User: The target is a BadM/Rrf2 family transcriptional regulator from Sphingomonadales.

Target sequence: MRLSNLTDYAVVVLRQVVHHGAGAKCLTTLTMAEKTGLPLPTVQKLMGRLAAAHLLTSLRGMGGGFTLARPAEEITLADVVEAIEGPIAMSSCDNKESLCKFSAECGMRPRWPEVNRTVKNALESISLKSLAGAS

Starting nanobody, numbered sequentially: EVQLAESGGGLVEPGGSLRLSCAASGRLADDYGMGWGRQAPGKQRELVATITTYGRTHYVDSVKGRFTISRDNAKNTVYLQMNSLKPEDTAVYYCNAGWLDESGRIEDSWGQGTQVTVSS

In silico complex, binder last:
């Protein structure tokens, strides 16, 4: 599995949301672009995927402000990776067009779903709270 | 504007099951999340189950293992299968949708709610 730069940027954005907290000014797409140094279109793309994944929600009456949709300890790295990259899969060997040409001899075809689940579970053990360095 | 229509609420005995459904219509973004919240008497509304367009789910601890969320993207419809219902599950259940609109604002839309009552 190979993560894009957008996943790294999504983590940076979410860490800023955690650190912003109950500050005096609302956190907006524009202020996020300023804080991160990312282009505004990139920030909008990230925010859209994060909102559609129920990781960010609007602040009513704040002119487009954002906050976490749930507590940082309930958001995992798996949530972020899948919001940006789509469903986690380590290999295509578990389909009929697999690169594993020796699947009958290999014995790994029935094992790839288990490997994918193990990787996903490891990512689910890492919370956004720990990534934000609250500890 | 997005409209959400819930159905499937009712009265059920403890240990019983209900299946809620919610159809979304109107100006839907290409990528939007759906979910279910609930509001018990005297309490704040809480989001209890969510599902993404690609099928990733999240549940609060109080419903894990008992509730199952699913969606049919072709029908813009989300379902909540509620099993092993308890009196503390009594609430108005609201359908939710969330997305980023064309102006760069995050929008949350909630339905009118459907009553679920668990009592003997």
């Amino acid at each position: 599995m190979r993560l894009s730069n957008l996943t790294d940027y999504a983590v940076v954005v979410l860490r800023q949301v955690v650190h912003h907290g109950a500050g005096a000014k609302c956190l907006t797409t524009l202020t996020m672009a300023e804080k991160t140094g990312l282009p505004l279109p990139t920030v909008q793309k990230l925010m859209g995927r994060l909102a559609a994944a129920h990781l960010l929600t609007s602040l009513r009456g704040m002119g487009g402000g954002f906050t976490l949709a749930r507590p940082a300890e309930e958001i995992t790295l798996a949530d972020v990776v899948e919001a940006i990259e789509g469903p986690i899969a380590m290999s295509s060997c578990d389909n009929k067009e697999s690169l594993c040409k020796f699947s009958a001899e290999c014995g790994m075809r029935p094992r790839w779903p288990e490997v994918n689940r193990t990787v996903k579970n490891a990512l689910e053990s890492i919370s956004l709270k720990s990534l934000a360095g609250a500890s | 504007e997005v409209q959400l229509a819930e159905s499937g609420g009712g009265l059920v005995e403890p240990g019983g099951s209900l299946r809620l459904s919610c159809a979304a219509s109107g100006r839907l973004a290409d990528d939007y999340g759906m979910g279910w919240g609930r509001q018990a008497p005297g309490k704040q509304r809480e989001l209890v189950a969510t599902i993404t367009t690609y099928g990733r789910t999240h549940y609060v601890d109080s419903v894990k293992g008992r509730f199952t969320i699913s969606r049919d993207n072709a029908k813009n419809t989300v379902y909540l299968q509620m099993n092993s219902l308890k009196p503390e599950d009594t609430a108005v259940y609201y359908c939710n949708a969330g997305w980023l609109d064309e102006s760069g604002r995050i929008e949350d839309s909630w339905g009118q709610g459907t009553q679920v009552t668990v009592s003997s």

Reply: All structures and binding effects here are computed, not measured.

User: The nanobody's Thr50 (CDR2) rests on target His54, and its Leu100 (CDR3) on target Gln44 and Gly48. Would T50R with L100Y help or hurt the interaction?

Reply: Hurt, badly, the predictions say. No reliable pose emerges. Either larger side chain may crowd the interface.

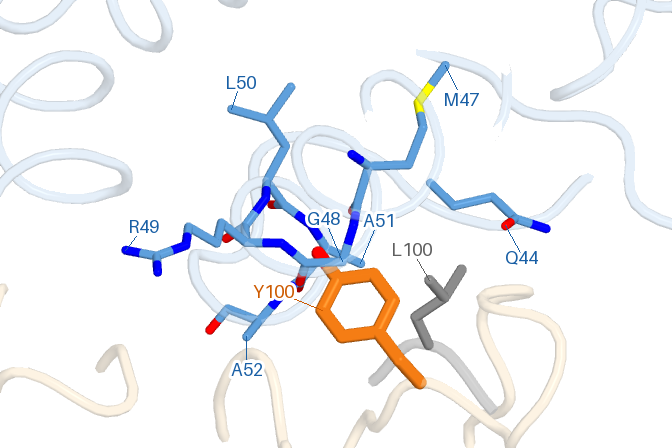
L100Y overlaid on the baseline pose near target Gln44 and Gly48, with the old side chain gray, the new orange and target residues blue. These views use one predicted model apiece and draw its polar contacts as dashes; the description keeps to bonds found in a majority of the models.

User: In CDR1, Asp31 touches target Ala52 and Gly33 hydrogen-bonds to it, backbone to backbone. CDR3's Arg105 meets target Gly63 and Gly64. Would D31Y, G33V and R105Q together be considered affinity-maturing?

Reply: No, they sharply erode predicted affinity. The candidate has no dependable pose, so the cause stays unclear.

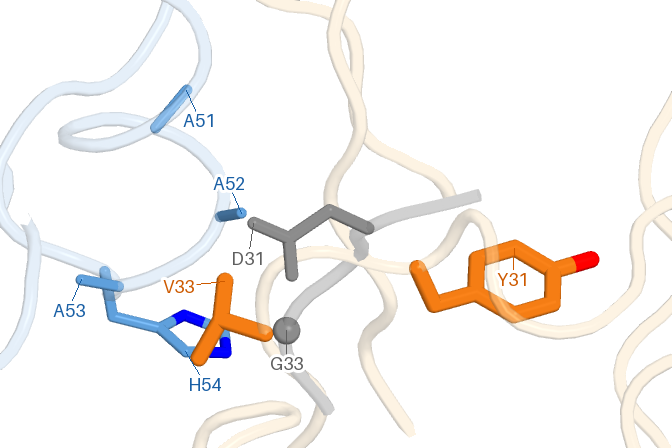
G33V and D31Y overlaid near target Ala52.

User: CDR2's Tyr54 lies against target Glu82 and Pro87 and hydrogen-bonds to the target's Ala83 backbone. Evaluate Y54N with R105K against the baseline.

Reply: It probably underperforms by far, with no trustworthy pose. Lysine keeps the charge, so I suspect the lost aromatic ring, though neither substitution is isolated.

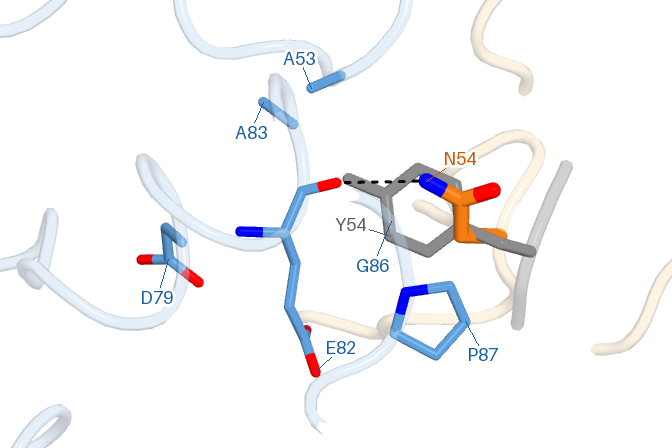
Y54N beside target Glu82, Ala83 and Pro87.

User: Gly33 offers only backbone, and CDR2's Thr52 touches target Ala53. Does the G33Y, T52S candidate lose affinity?

Reply: No, it gains predicted affinity and becomes the baseline. Tyr33 keeps the backbone bond and lies against target Ala52 and His54, while Ser52 still meets target Ala53. The added packing may outweigh losses elsewhere, including nanobody Asp108's bond to target Thr57, but either substitution could be responsible.

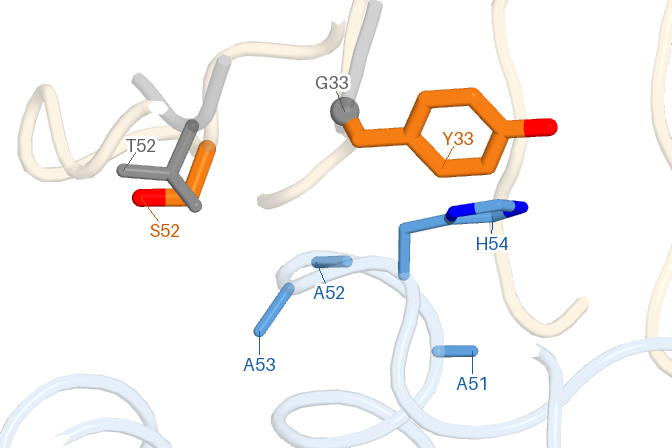
G33Y and T52S beside target Ala52, Ala53 and His54.

User: In CDR3, Gly98 grazes target Ala51 and Ala52, and Asp108 now lacks a steady partner. Would G98S with D108N help or hurt?

Reply: Hurt, heavily, as modelled. Ser98 hydrogen-bonds to the target's Ala52 backbone, but the pose shifts and Tyr33 loses its own bond there, suggesting the two compete. Asn108 makes no steady contact.

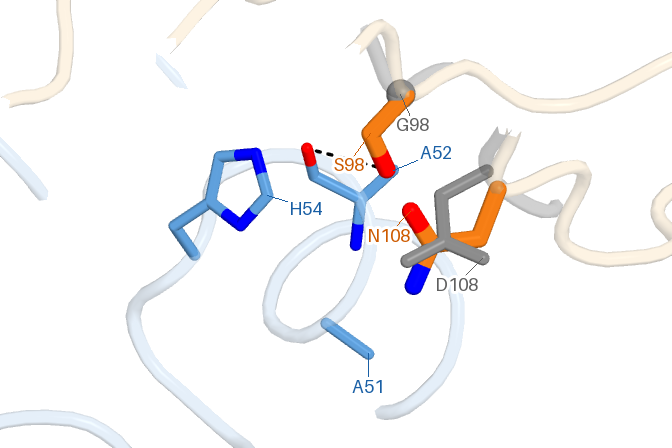
G98S and D108N with target Ala51, Ala52 and His54, the baseline overlaid on the new pose.

User: CDR3's Gly104 only brushes target Thr29. Would G98S with G104R count as affinity-maturing?

Reply: No, it erodes computed affinity. Again the pose shifts, and Ser98 bonds to target Ala52 in place of Tyr33. Arg104 lands against target Lys45, where the positive charges probably repel.

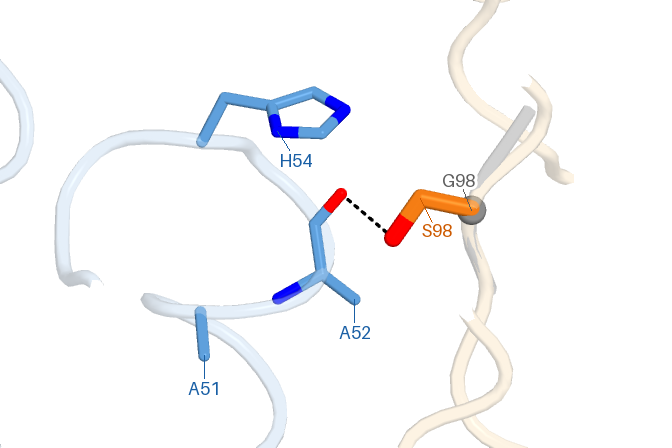
G98S near target Ala52 and His54, the baseline overlaid on the new pose.

User: The baseline's Tyr33 covers target Ala52 and His54. Evaluate Y33G together with G98S and G104R.

Reply: It probably outperforms the baseline, and replaces it. Gly33 keeps the bond to target Ala52, while Ser98 bonds to the target's Ala51 backbone and touches its His54. Arg104 makes a backbone hydrogen bond to target Thr29 and lies along target Leu40 and Gln44. Nanobody Asn96 also gains a bond to target His54.

Only position 33 differs from the previous candidate, so removing the tyrosine makes the difference. Its ring may leave Ser98 too little room: a residue that suits one background can obstruct another.

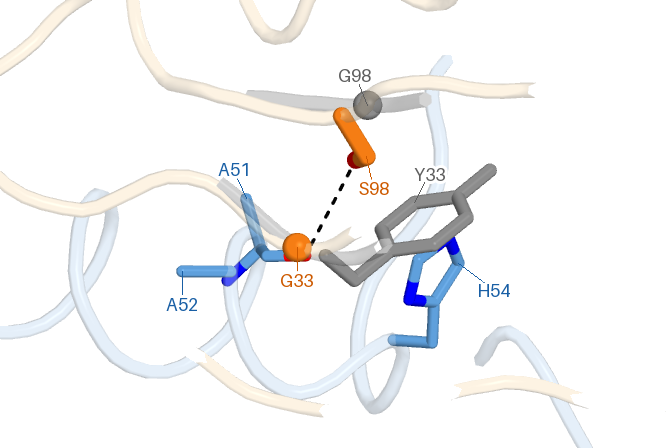
Y33G and G98S beside target Ala51, Ala52 and His54.

User: Gly33 and Ser98 now both bond to the target's backbone. Does the G33S, S98D candidate lose affinity?

Reply: Yes, much of the predicted affinity is lost, and no pose is convincing. Aspartate cannot donate a hydrogen bond as serine does, and burying its charge may be costly.

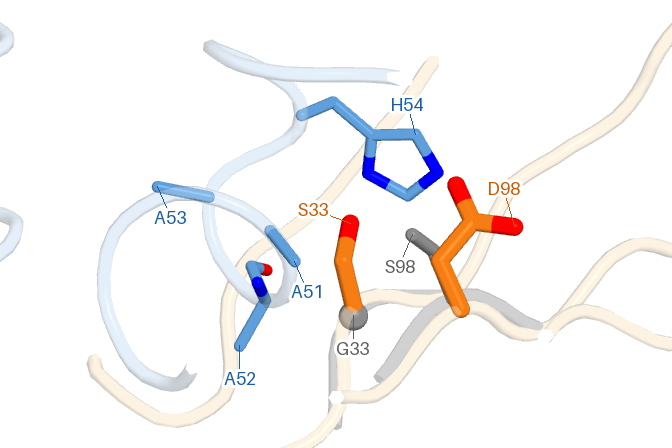
S98D and G33S overlaid near target Ala51 and Ala52.

User: Gly33 holds target Ala52, and CDR1's Gly35 skims target His54. Would G33V with G35L help or hurt?

Reply: The pair is expected to hurt greatly. No reliable pose forms, perhaps because branched side chains overfill the space near Ser98.

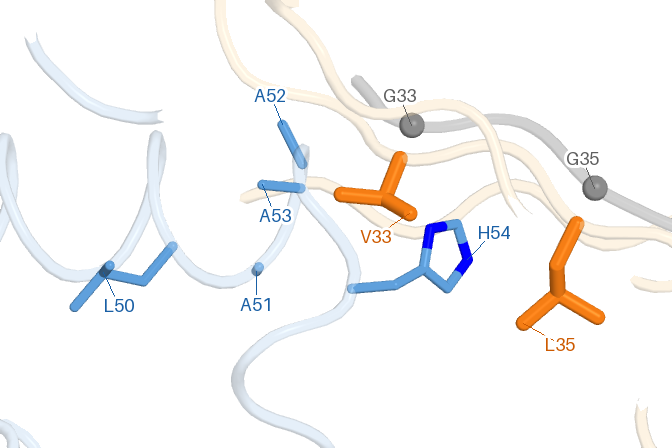
G33V and G35L overlaid near target Ala52 and His54.

User: Arg105 touches target Gly64, and CDR3's Ile106 nestles among target Met47, Ala51, Leu56, Thr57, Ser58 and Phe66. Would R105S with I106V mature affinity?

Reply: No, predicted affinity erodes steeply. Val106 misses target Met47 and Ser58, Ser105 has no stable partner, and Arg104 loses its bond to target Thr29. Valine, one carbon smaller, may underfill this largely hydrophobic patch, while Ser105 may unsettle the loop.

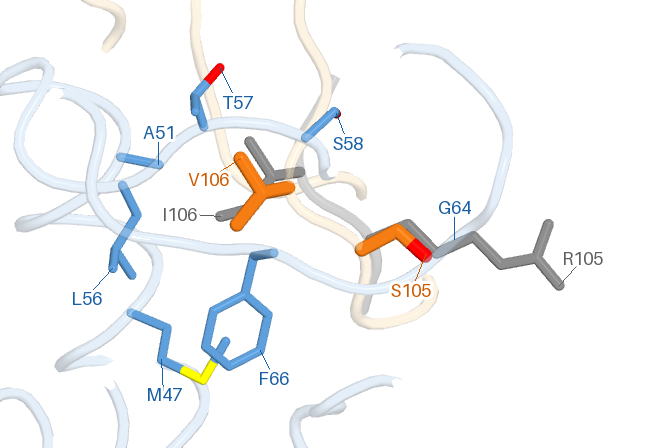
I106V and R105S with target Met47, Gly64 and Phe66.

User: CDR3's Trp99 hardly reaches target Ala51, and in this baseline Asp108 hydrogen-bonds to target Thr57. Evaluate W99F with D108N.

Reply: It probably outperforms the baseline, and both substitutions carry forward. Phe99 still grazes target Ala51 and Asn108 keeps the bond, so the contacts do not explain the gain.

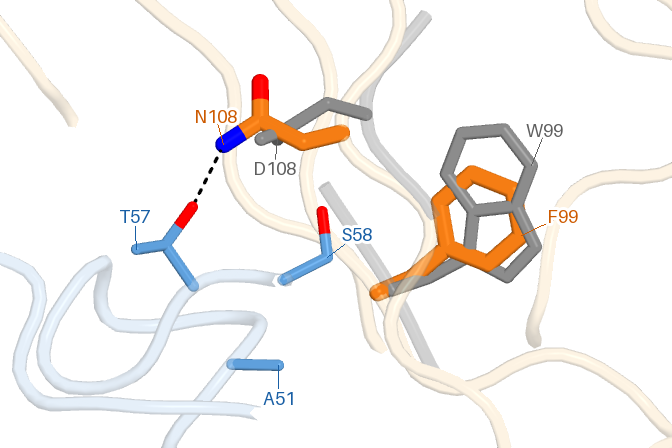
D108N and W99F near target Ala51 and Thr57.

User: Ser98 bonds to target Ala51, and Arg105 rests on target Gly64. Does the S98D, R105Y candidate lose affinity?

Reply: Yes, the modelled loss is large. Asp98 still touches target His54 but loses the backbone bond, consistent with a need for a donor. Tyr105 reaches target Gly63 and Gly64, yet Arg104 loses packing against target Thr29 and Leu40.

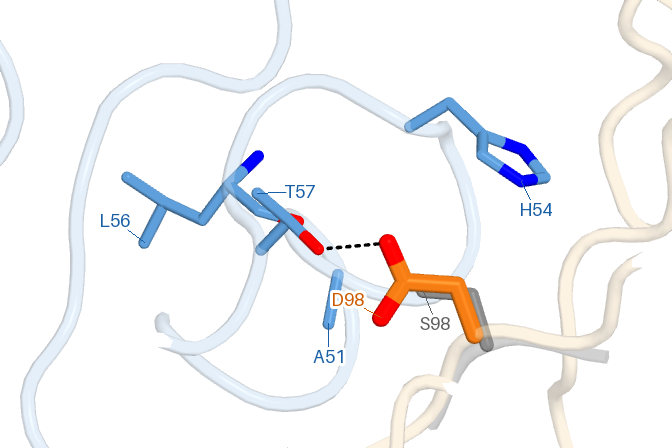
S98D beside target Ala51 and His54.

User: Leu100 sits against target Gln44, Met47 and Gly48. Would L100M with R105Y help or hurt?

Reply: Hurt, by prediction. Met100 loses target Gln44, while Tyr105 keeps target Gly64. Arg104 sheds the same packing as in the previous candidate, which suggests that Tyr105 disturbs its neighbor.

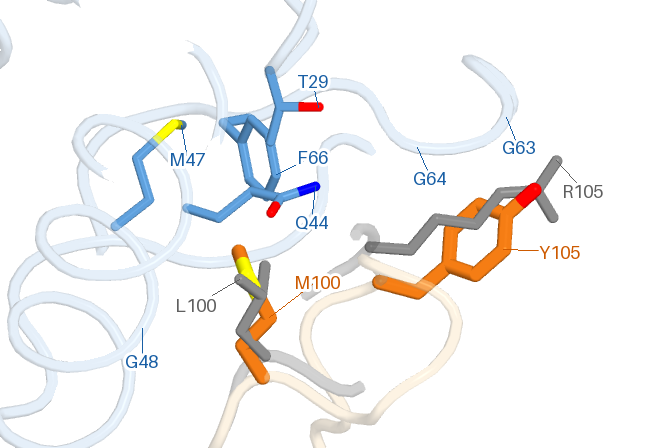
L100M and R105Y with target Gln44, Met47 and Gly64.

User: Arg104 spans target Thr29, Leu40 and Gln44, and Ile106 fills the hydrophobic patch. Would R104W with I106H be considered affinity-maturing?

Reply: No, it erodes expected affinity. The pose shifts, leaving Trp104 just brushing target Gln44. His106 bonds to target Ser58 but loses target Met47, Leu56 and Phe66. A polar ring probably suits that patch poorly, though both substitutions may contribute.

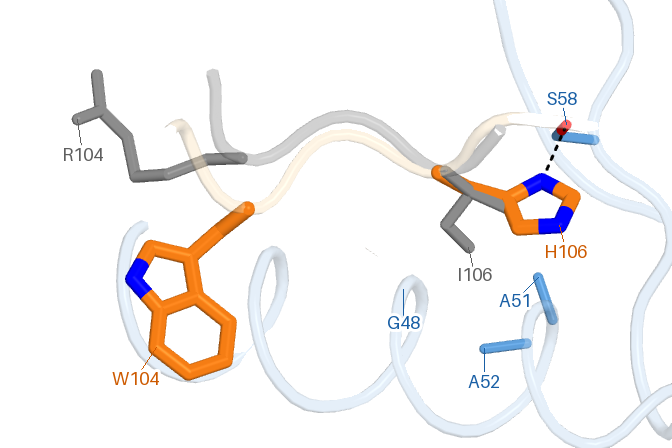
I106H and R104W with target Ala51 and Ser58, the baseline overlaid on the new pose.

User: Tyr54 now leans on target Gly86 and Pro87, while Ser98 and Arg104 bond to target Ala51 and Thr29, respectively. Evaluate Y54K, S98W and R104L together.

Reply: The candidate probably falls far below the baseline, with no credible pose. Three contact points change at once, so none can be singled out, though tryptophan seems too bulky for position 98.

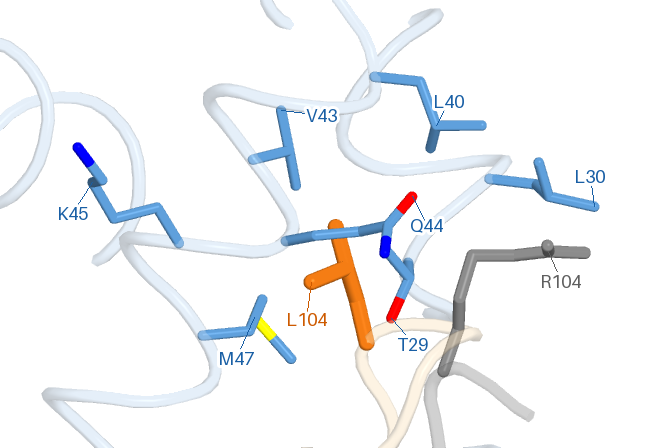
R104L overlaid near target Thr29, Leu40 and Gln44.

User: Asp31 lightly touches target Gly48, Arg49 and Ala52, and Ser52 grazes target Ala52 and Ala53. Does the D31N, S52L candidate lose affinity?

Reply: Yes, predicted affinity drops sharply, and the pose is uncertain. Leucine may not fit so near the target's helix, or Asp31's charge may matter near target Arg49. Light contact need not mean freedom to change.

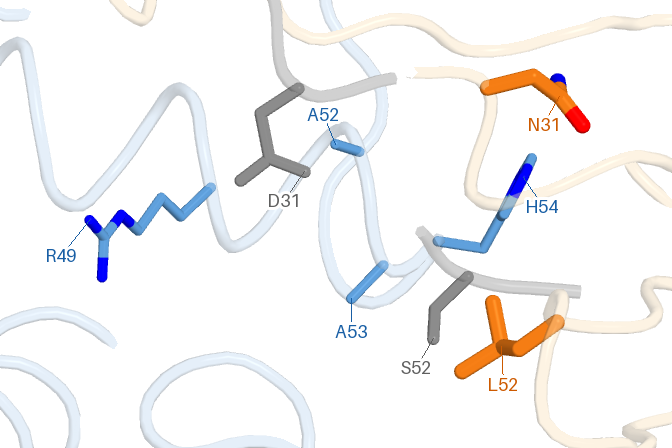
S52L and D31N near target Arg49, Ala52 and Ala53.

User: Which design is best overall, and what does this target want from a binder?

Reply: The best carries T52S, G98S, W99F, G104R and D108N. It is predicted to bind far better than the start, with a confidently modelled interface.

Final sequence: EVQLAESGGGLVEPGGSLRLSCAASGRLADDYGMGWGRQAPGKQRELVATISTYGRTHYVDSVKGRFTISRDNAKNTVYLQMNSLKPEDTAVYYCNASFLDESRRIENSWGQGTQVTVSS

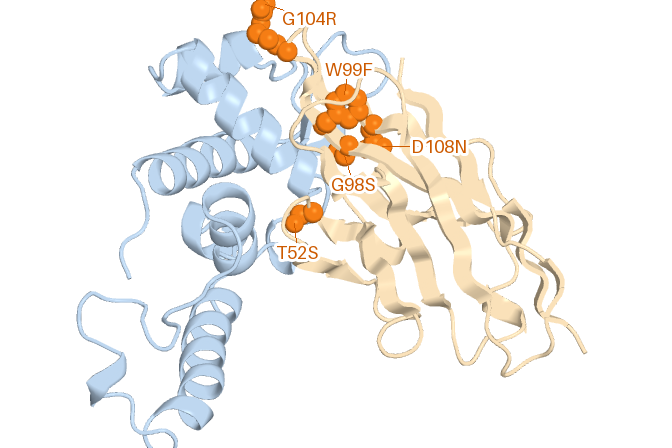
The final complex, target pale blue and nanobody pale orange, with side chains that differ from the start as orange spheres.

The predictions favor an interface led by CDR3. Aliphatic Ile106 fills the patch around target Met47, Leu56 and Phe66, and Leu100 lies on the adjoining helix. Position 98 suits a small hydrogen-bond donor facing the target's Ala51 backbone, paired with glycine at 33. Arg104 reaches target Thr29 and Leu40, apparently supported by Arg105, while Asn96 and Asn108 bond to target His54 and Thr57.

In CDR2, the favored design keeps aromatic Tyr54 on target Gly86 and Pro87, and a small residue at 52. Arg56, never varied, forms salt bridges with target Asp79, Glu82 and Glu124.

The predictions disfavor added bulk at nanobody positions 35, 50 and 52, tyrosine at 33 alongside Ser98, charge or bulk at 98, a smaller or polar residue at 106, and replacing Tyr54, Leu100, Arg104 or Arg105. Because the substitutions come in groups, most of these single-position preferences remain inferences.